User: Which surface of the target, an AlpA family phage regulatory protein from an unclassified Luteibacter, does this nanobody cover?

Target: MAAANDDSMWNADAVAAFLGGVSRRHFLERIACKPGFPTPYQLSRKVKLWYPSEVKDWVKRNRINQAA

Starting nanobody: QVQLQESGGGLVQAGGSLRLSCAASGRISSNAIMGWFRKAPGKEREFVAAIVWSGGSTYYADSVKGRFAFSRDNAKNTVYLQMNSLKPEDTAVYYCVAIFRTRRPGGDREQYHYWGQGTQVTVSS

Predicted starting complex, target first:
């Protein structure tokens, strides 16, 4: 369902799991820095949250889960 | 723009309870996140709790989980932080914050933070 509002937000572990089970470290170091990846809400040095809809939209635009 | 006014702080004995309120004047968009942060002397400002405005999902710092409850009243444009089982280490100035995001050319979104003036919570032993 493509809702304008998310009911909850994802931490780095949840985003990594969504992206195909990559590690949290791999997500933060290799994927989060890619062009156009959604900027997290950084509530503190240790608390970063992403909207799931933004992550899903990025995946669609970038076809990150497509096999070569 | 939004203005935030905190209330409900004060002096309470350890084990006691307080309820903080934060009234927002102005529009709160469906993508807004409302939060509580606190600043104690000699410590950096730290995250306490957040609520996603649209769905009402809440997030807590580990130090307050199970003791604090964050809620909202959309009709009053107000959020509440119920603080139970208070400890001396909860002593701090508590700040309400509203975080809004919009889409802008040159980036996916711009983030805007609006902070209240703060309300003092003091927990005596």

Model: It covers an acidic N-terminal loop running into Met9, and strands bearing Tyr41, Leu43 and Leu49, with Tyr51 and Glu54 nearby. Numbering is sequential along each chain, not by an antibody scheme. All structures and outcomes here are computed predictions, untested by experiment.

User: Substitutions are always in the binder, and each design is compared with the parent sequence, the best so far. CDR1's Ile33 rests against target Met9 and Tyr41, and CDR2's Val52 against Met9. Does Ile33→Val + Val52→Ser improve binding, or is it a liability?

Model: It greatly improves predicted binding and becomes the parent sequence. Val33 keeps both partners, while Ser52 meets target Tyr51. The pose shifts, and binder Thr58 pairs backbone to backbone with target Asp7 and Met9. Smaller side chains may let CDR2 settle closer.

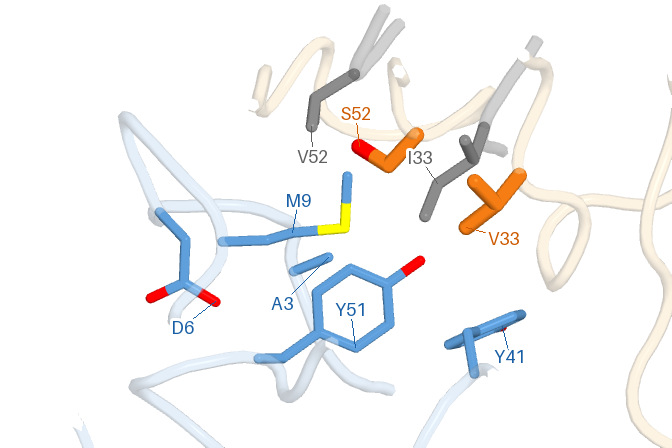
Ile33→Val + Val52→Ser near target Met9, Tyr41 and Tyr51, with old side chains gray, new ones orange and target residues blue. In every panel, a dashed line is a polar contact in that particular model; some don't hold up in repeat predictions, and the text doesn't count them.

User: CDR2's Gly55 grazes target Ala3, Ala4 and Asp6; CDR3's Arg109 has no steady partner. Good or bad for binding: Gly55→Arg + Arg109→Tyr?

Model: Good, by prediction, and both carry forward. Arg55 forms salt bridges with target Asp6 and Glu54, lies against Tyr51 and hydrogen-bonds to Ser53. Tyr109 meets target Thr39, and binder Ser52 gains a hydrogen bond to Tyr51. A positive charge plausibly suits this acidic patch, though either substitution could contribute.

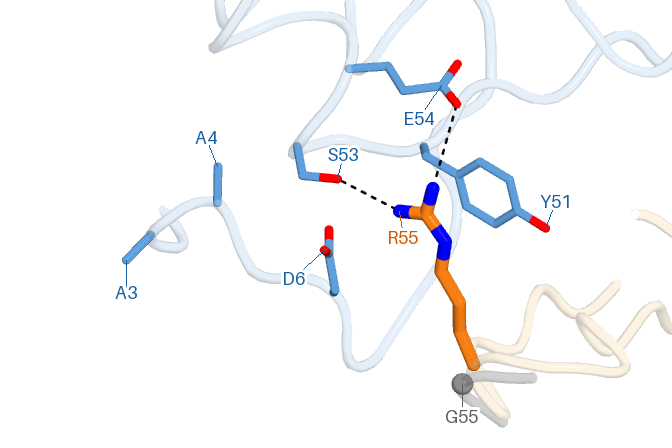
Gly55→Arg with target Asp6, Tyr51, Ser53 and Glu54.

User: Besides Ser52's bond to target Tyr51, CDR3's Arg101 hydrogen-bonds to target Tyr41 and the Thr39 backbone. Rate Ser52→Arg + Arg101→Pro: helps, hurts, or neutral?

Model: It hurts badly in the model. Arg52 and Pro101 touch those tyrosines without the hydrogen bonds, and binder Arg55 loses target Ser53 and Glu54. Arginine may crowd position 52, and proline cannot donate hydrogen bonds.

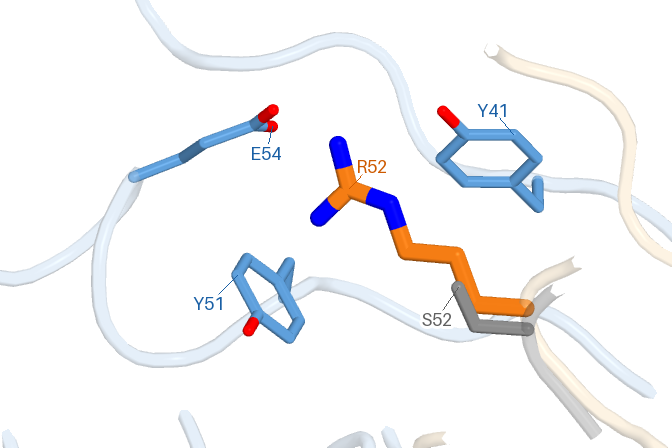
Ser52→Arg with target Tyr41, Tyr51 and Glu54.

User: Ser52 bonds to target Tyr51, and Thr58 pairs with the target loop's backbone. True or false: with Ser52→Asp + Thr58→Ser, the binder no longer binds as well as the parent sequence.

Model: True; predicted binding is far weaker. Both positions keep their bonds, although binder Arg55 loses target Ser53. The contacts explain little, but a negative charge may be unwelcome near this acidic surface.

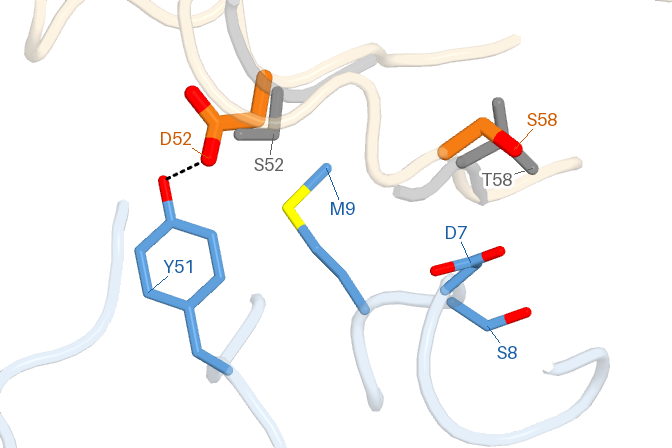
Ser52→Asp + Thr58→Ser with target Asp7, Met9 and Tyr51.

User: CDR1's Asn31 makes a backbone hydrogen bond to target Tyr41, which Arg101 also contacts. Does Asn31→Tyr + Arg101→Ile improve binding, or is it a liability?

Model: Neither; it's predicted to be about neutral, so the parent sequence stays. Tyr31 keeps the backbone bond, and Ile101 lies against Tyr41 without arginine's hydrogen bonds. Those bonds may be dispensable, unless the substitutions offset each other.

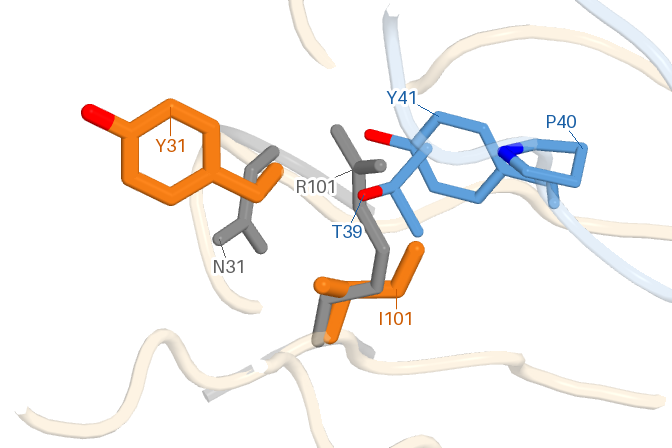
Asn31→Tyr + Arg101→Ile with target Thr39, Pro40 and Tyr41.

User: Ser52 holds target Tyr51, while CDR2's Tyr59 covers target Met9, Asn11 and Leu49, hydrogen-bonding to Asn11. Good or bad for binding: Ser52→Met + Tyr59→Val?

Model: Very bad, the model predicts. Met52 reaches Met9 but cannot keep the Tyr51 bond, and Val59 retains only Met9. Binder Arg55 loses target Tyr51, Ser53 and Glu54. Crowding at 52 and lost coverage at 59 could both matter.

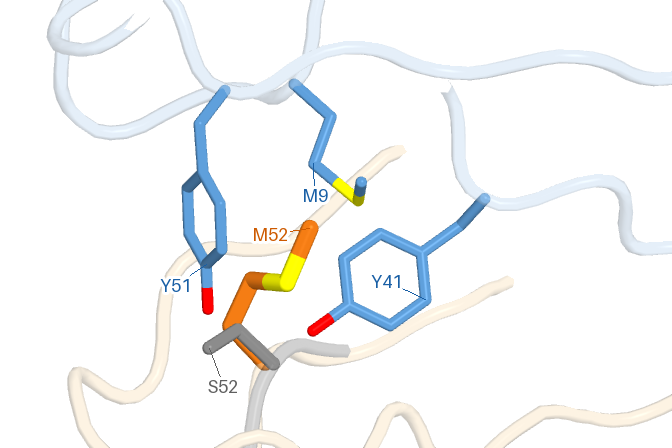
Ser52→Met with target Met9, Tyr41 and Tyr51.

User: Val33 touches target Met9 and Tyr41; Arg55 bridges target Asp6 and Glu54. Rate Val33→Ile + Arg55→Gly: helps, hurts, or neutral?

Model: It hurts predicted binding sharply. Ile33 keeps those partners, but Gly55 makes no lasting contact, and binder Ser52 loses its Tyr51 bond. Removing the arginine is the likelier cause, though it isn't isolated.

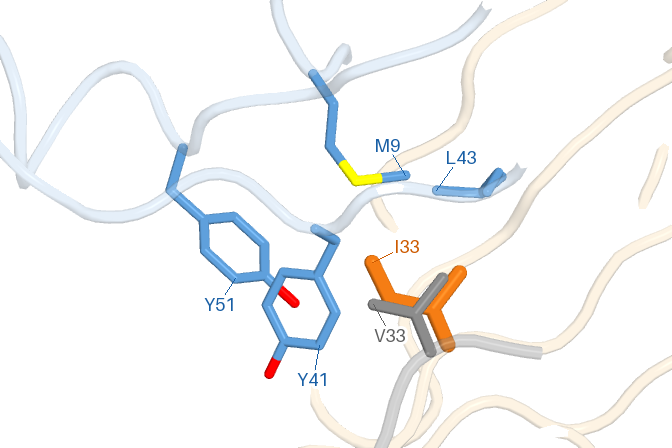
Val33→Ile with target Met9, Tyr41 and Leu43.

User: CDR3's Ile99 touches target Leu43, and Arg101 bonds to target Thr39 and Tyr41. True or false: with Ile99→Val + Arg101→Lys, the binder falls behind the parent sequence.

Model: False; it's predicted to bind better and becomes the parent sequence. Val99 keeps Leu43, while Lys101 retains the Thr39 backbone bond and nestles against Thr39 and Tyr41. Binder Gln111 gains a bond to target Pro40's backbone, and binder Glu44 a salt bridge with target Lys46. Slimmer side chains may seat CDR3 better.

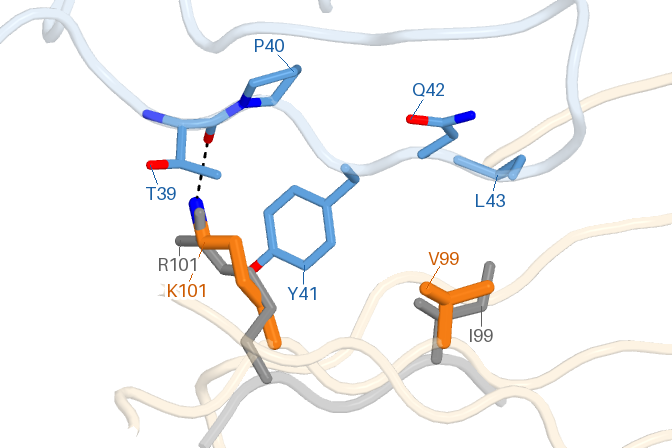
Ile99→Val + Arg101→Lys with target Thr39, Tyr41 and Leu43.

User: In CDR2, Ala50 skims target Met9, Leu43 and Leu49; Ser57 hydrogen-bonds to target Asp6's backbone and touches Ser8. Does Ala50→Thr + Ser57→Asn improve binding, or is it a liability?

Model: It's a major predicted liability. Thr50 meets Leu49, and Asn57 keeps the backbone bond while leaning toward target Asp7 and Tyr51. Binder Ser52 loses its Tyr51 bond and Arg55 its Asp6 bridge, suggesting that added bulk displaces CDR2.

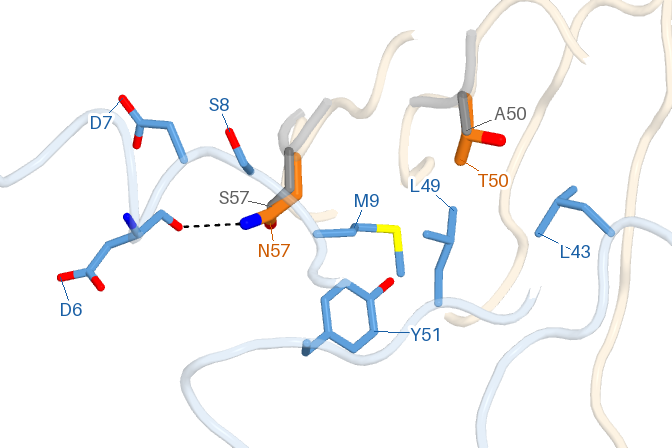
Ala50→Thr + Ser57→Asn with target Asp6, Asp7, Leu49 and Tyr51.

User: Ser57 bonds to target Asp6, and Tyr59 to target Asn11. Good or bad for binding: Ser57→Pro + Tyr59→Asn?

Model: Bad, as modelled. Pro57 touches only target Ser8. Asn59 bonds to target Met9's backbone and keeps Leu49 but loses Asn11, while binder Arg55 loses Asp6. The grip on the target loop probably loosens.

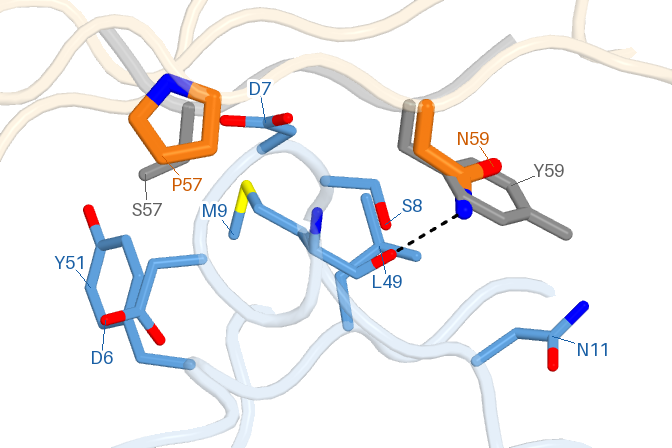
Ser57→Pro + Tyr59→Asn with target Asp6, Ser8, Met9, Asn11 and Leu49.

User: Ser57 sits against target Asp6 and Ser8, and Lys101 against target Thr39 and Tyr41. Rate Ser57→Gly + Lys101→Arg: helps, hurts, or neutral?

Model: It hurts, according to the prediction. Gly57 keeps only a backbone bond to Asp6. Arg101 retains lysine's contacts and adds a salt bridge with target Glu54, which apparently doesn't make up for the lost packing or added flexibility at 57.

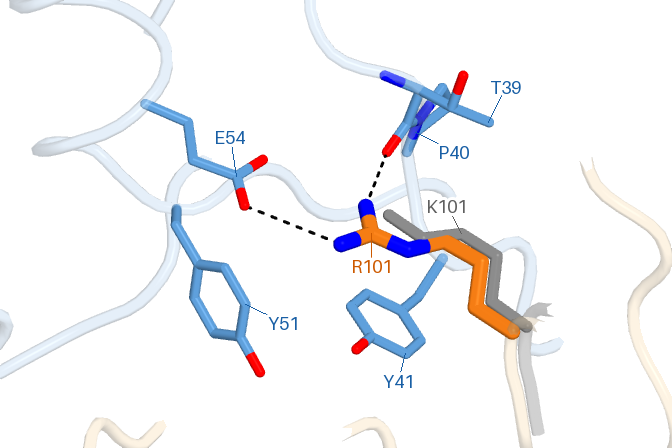
Lys101→Arg with target Thr39, Tyr41 and Glu54.

User: Ser57 bonds to target Asp6's backbone, and CDR3's His113 to target Gln42's. True or false: with Ser57→Asn + His113→Asn, the binder no longer matches the parent sequence.

Model: True; it's expected to bind far less well. Asn113 hardly reaches Gln42. Asn57 spreads over target Asp7, Ser8 and Met9, and again binder Ser52 loses its Tyr51 bond and Arg55 its Asp6 bridge. That recurrence points toward Asn57.

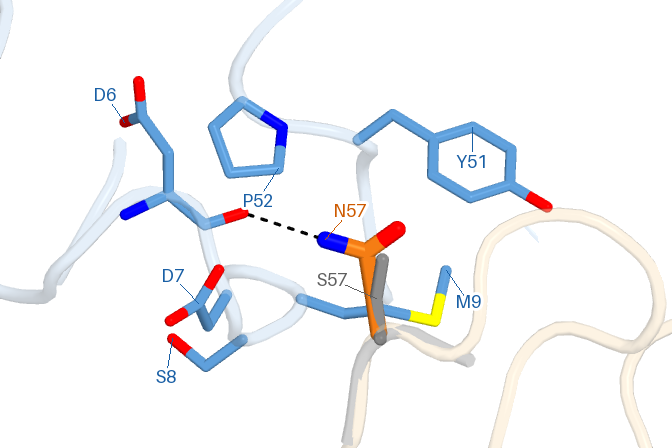
Ser57→Asn with target Asp6, Asp7, Ser8 and Met9.

User: Asn31 bonds to target Tyr41, which neighboring Ala32 only brushes. Does Asn31→Leu + Ala32→Phe improve binding, or is it a liability?

Model: It's a large liability in the prediction. Phe32 presses against target Pro40 and Tyr41, but Leu31 loses steady contact. Binder Val33 loses target Met9, and Lys101 its Thr39 bond. The ring may push neighboring residues out of place.

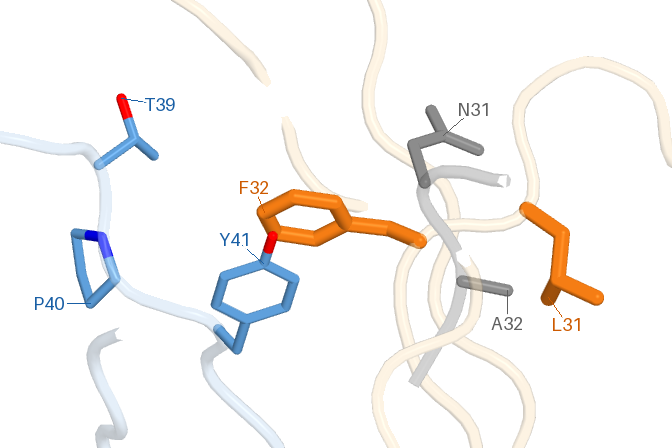
Asn31→Leu + Ala32→Phe with target Thr39, Pro40 and Tyr41.

User: Ala32 lies just off target Tyr41, and Ser52 bonds to target Tyr51. Good or bad for binding: Ala32→Val + Ser52→Val?

Model: Very bad for predicted binding. Val32 adds no real contact. Val52 touches target Met9 and Tyr51 without the hydrogen bond, and binder Arg55 loses its salt bridges. This fits a need for a small, polar residue at 52.

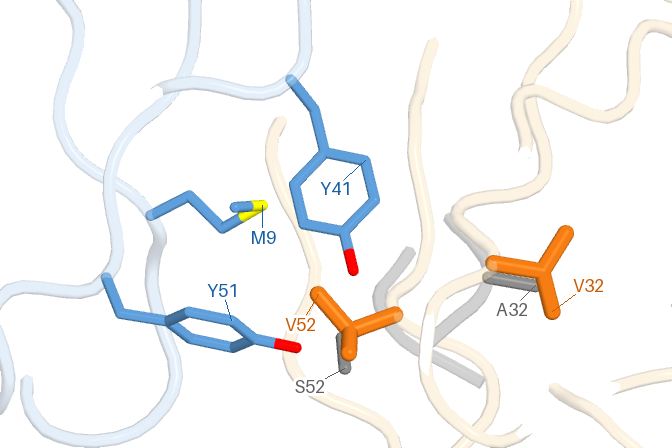
Ala32→Val + Ser52→Val with target Met9, Tyr41 and Tyr51.

User: Ala50 sits near target Met9, Leu43 and Leu49; Gln111 bonds to the backbone of target Pro40 and Gln42. Rate Ala50→Leu + Gln111→Ser: helps, hurts, or neutral?

Model: It hurts in the model. Leu50 contacts that hydrophobic cluster, but binder Val33 loses Met9 and Leu43, so leucine may simply displace it. Ser111 seems too short for glutamine's bonds.

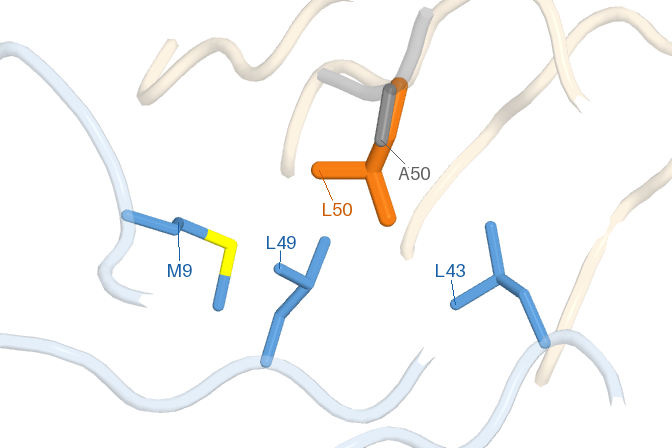
Ala50→Leu with target Met9, Leu43 and Leu49.

User: Asn31 bonds to target Tyr41, and Ser52 to target Tyr51. True or false: with Asn31→Met + Ser52→Met, the binder no longer binds as well.

Model: True; computed binding is much weaker. Met31 has no stable partner. Met52 touches target Met9, Tyr41 and Tyr51, but its hydrogen bond is gone, and binder Phe47 loses target Leu43. Extra hydrophobic contact at 52 again seems a poor trade.

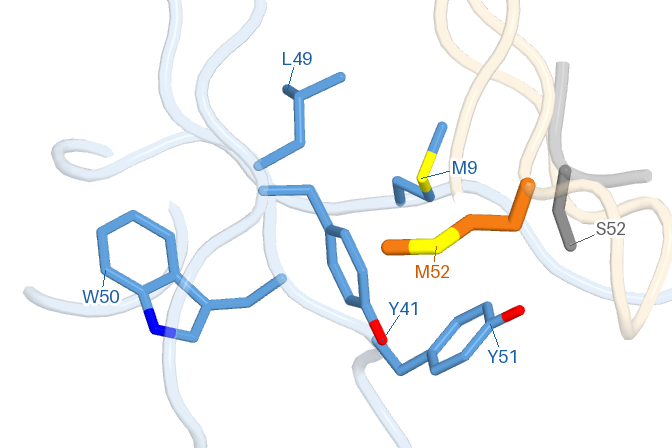
Ser52→Met with target Met9, Tyr41, Leu49 and Tyr51.

User: Ser57 bonds to target Asp6, and Thr58 pairs with target Asp7 and Met9. Does Ser57→Thr + Thr58→Ser improve binding, or is it a liability?

Model: It's a predicted liability. Thr57 touches Asp7 and loses the Asp6 bond, while Ser58 keeps Met9 but trades Asp7 for target Ser8. Even conservative substitutions appear to disturb the backbone pairing.

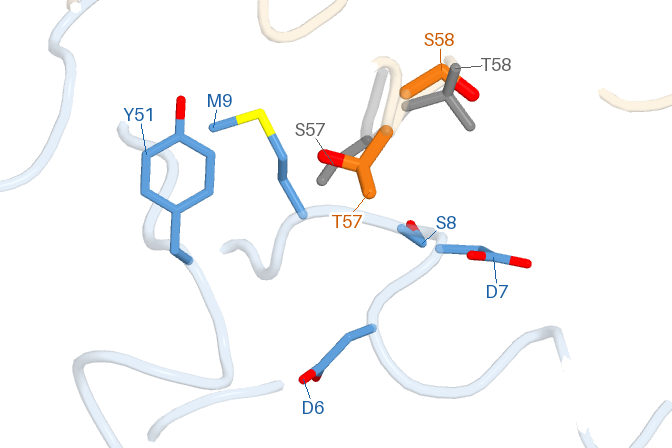
Ser57→Thr + Thr58→Ser with target Asp6, Asp7, Ser8 and Met9.

User: Ser57 contacts target Asp6 and Ser8; Gln111 contacts target Pro40, Tyr41 and Gln42. Good or bad for binding: Ser57→Asn + Gln111→Val?

Model: Very bad, by prediction. Val111 gives up glutamine's hydrogen bonds. Asn57 adds one to Ser8's backbone, yet binder Ser52's Tyr51 bond and Arg55's Asp6 bridge vanish again. Both substitutions probably contribute.

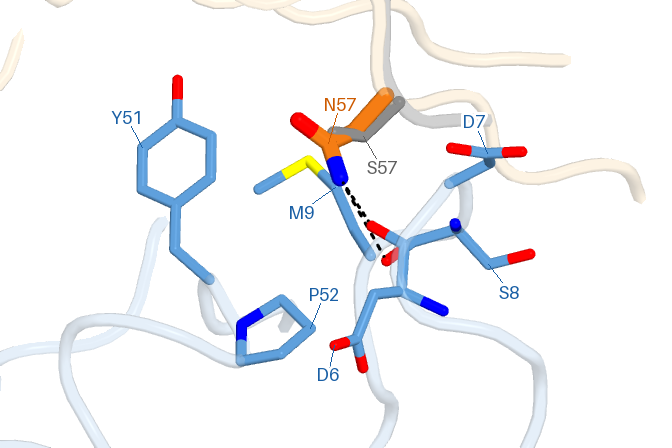
Ser57→Asn with target Asp6, Asp7, Ser8 and Tyr51.

User: Asn31 bonds to target Tyr41, and Ser57 to target Asp6. Rate Asn31→Asp + Ser57→Asp: helps, hurts, or neutral?

Model: It hurts predicted binding. Asp31 keeps the backbone bond, but Asp57 sits close to target Asp7, where like charges probably repel. Binder Arg55 loses its salt bridges, and Ser52 its Tyr51 bond.

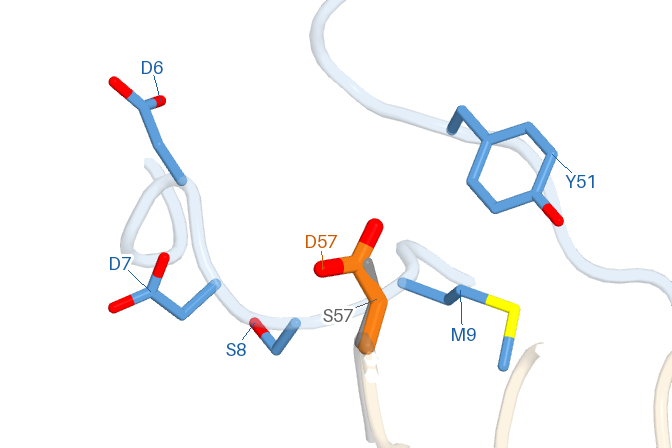
Ser57→Asp with target Asp6, Asp7 and Ser8.

User: Which design is best overall, and what does this target want?

Model: The best carries Ile33→Val + Val52→Ser + Gly55→Arg + Ile99→Val + Arg101→Lys + Arg109→Tyr, and is predicted to bind far better than the start.

Final nanobody: QVQLQESGGGLVQAGGSLRLSCAASGRISSNAVMGWFRKAPGKEREFVAAISWSRGSTYYADSVKGRFAFSRDNAKNTVYLQMNSLKPEDTAVYYCVAVFKTRRPGGDYEQYHYWGQGTQVTVSS

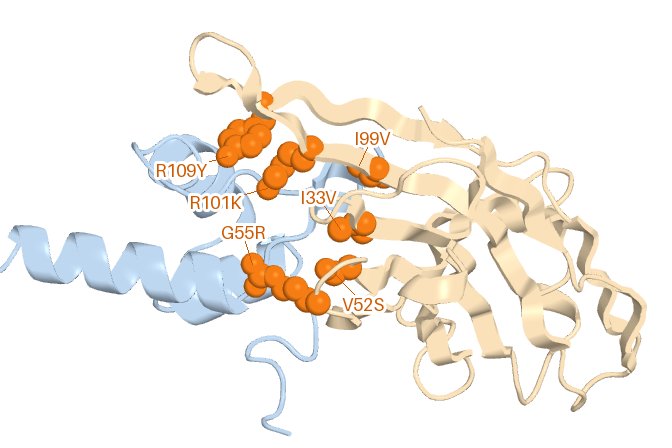
The final complex, with the target pale blue, the binder pale orange and side chains that differ from the start as orange spheres.

Model: Because substitutions come in pairs, individual roles are inferred. In CDR2, the predictions favor small, polar Ser52 against target Tyr51, positive Arg55 between target Asp6 and Glu54, and Ser57 and Thr58 along the target loop's backbone, with aromatic Tyr59 covering Met9, Asn11 and Leu49.

Target Leu43 suits compact Val33 and Val99 alongside the binder's framework Phe37 and Phe47. In CDR3, Lys101 and Tyr109 meet target Thr39, while Gln111 and His113 supply polar side chains long enough to reach the target backbone around Gln42.

The predictions disfavor added bulk at binder positions 32, 50 and 52, replacing Ser57, and negative charge facing the acidic loop. New contacts seem to be worth little when they disrupt the bonds anchoring CDR2.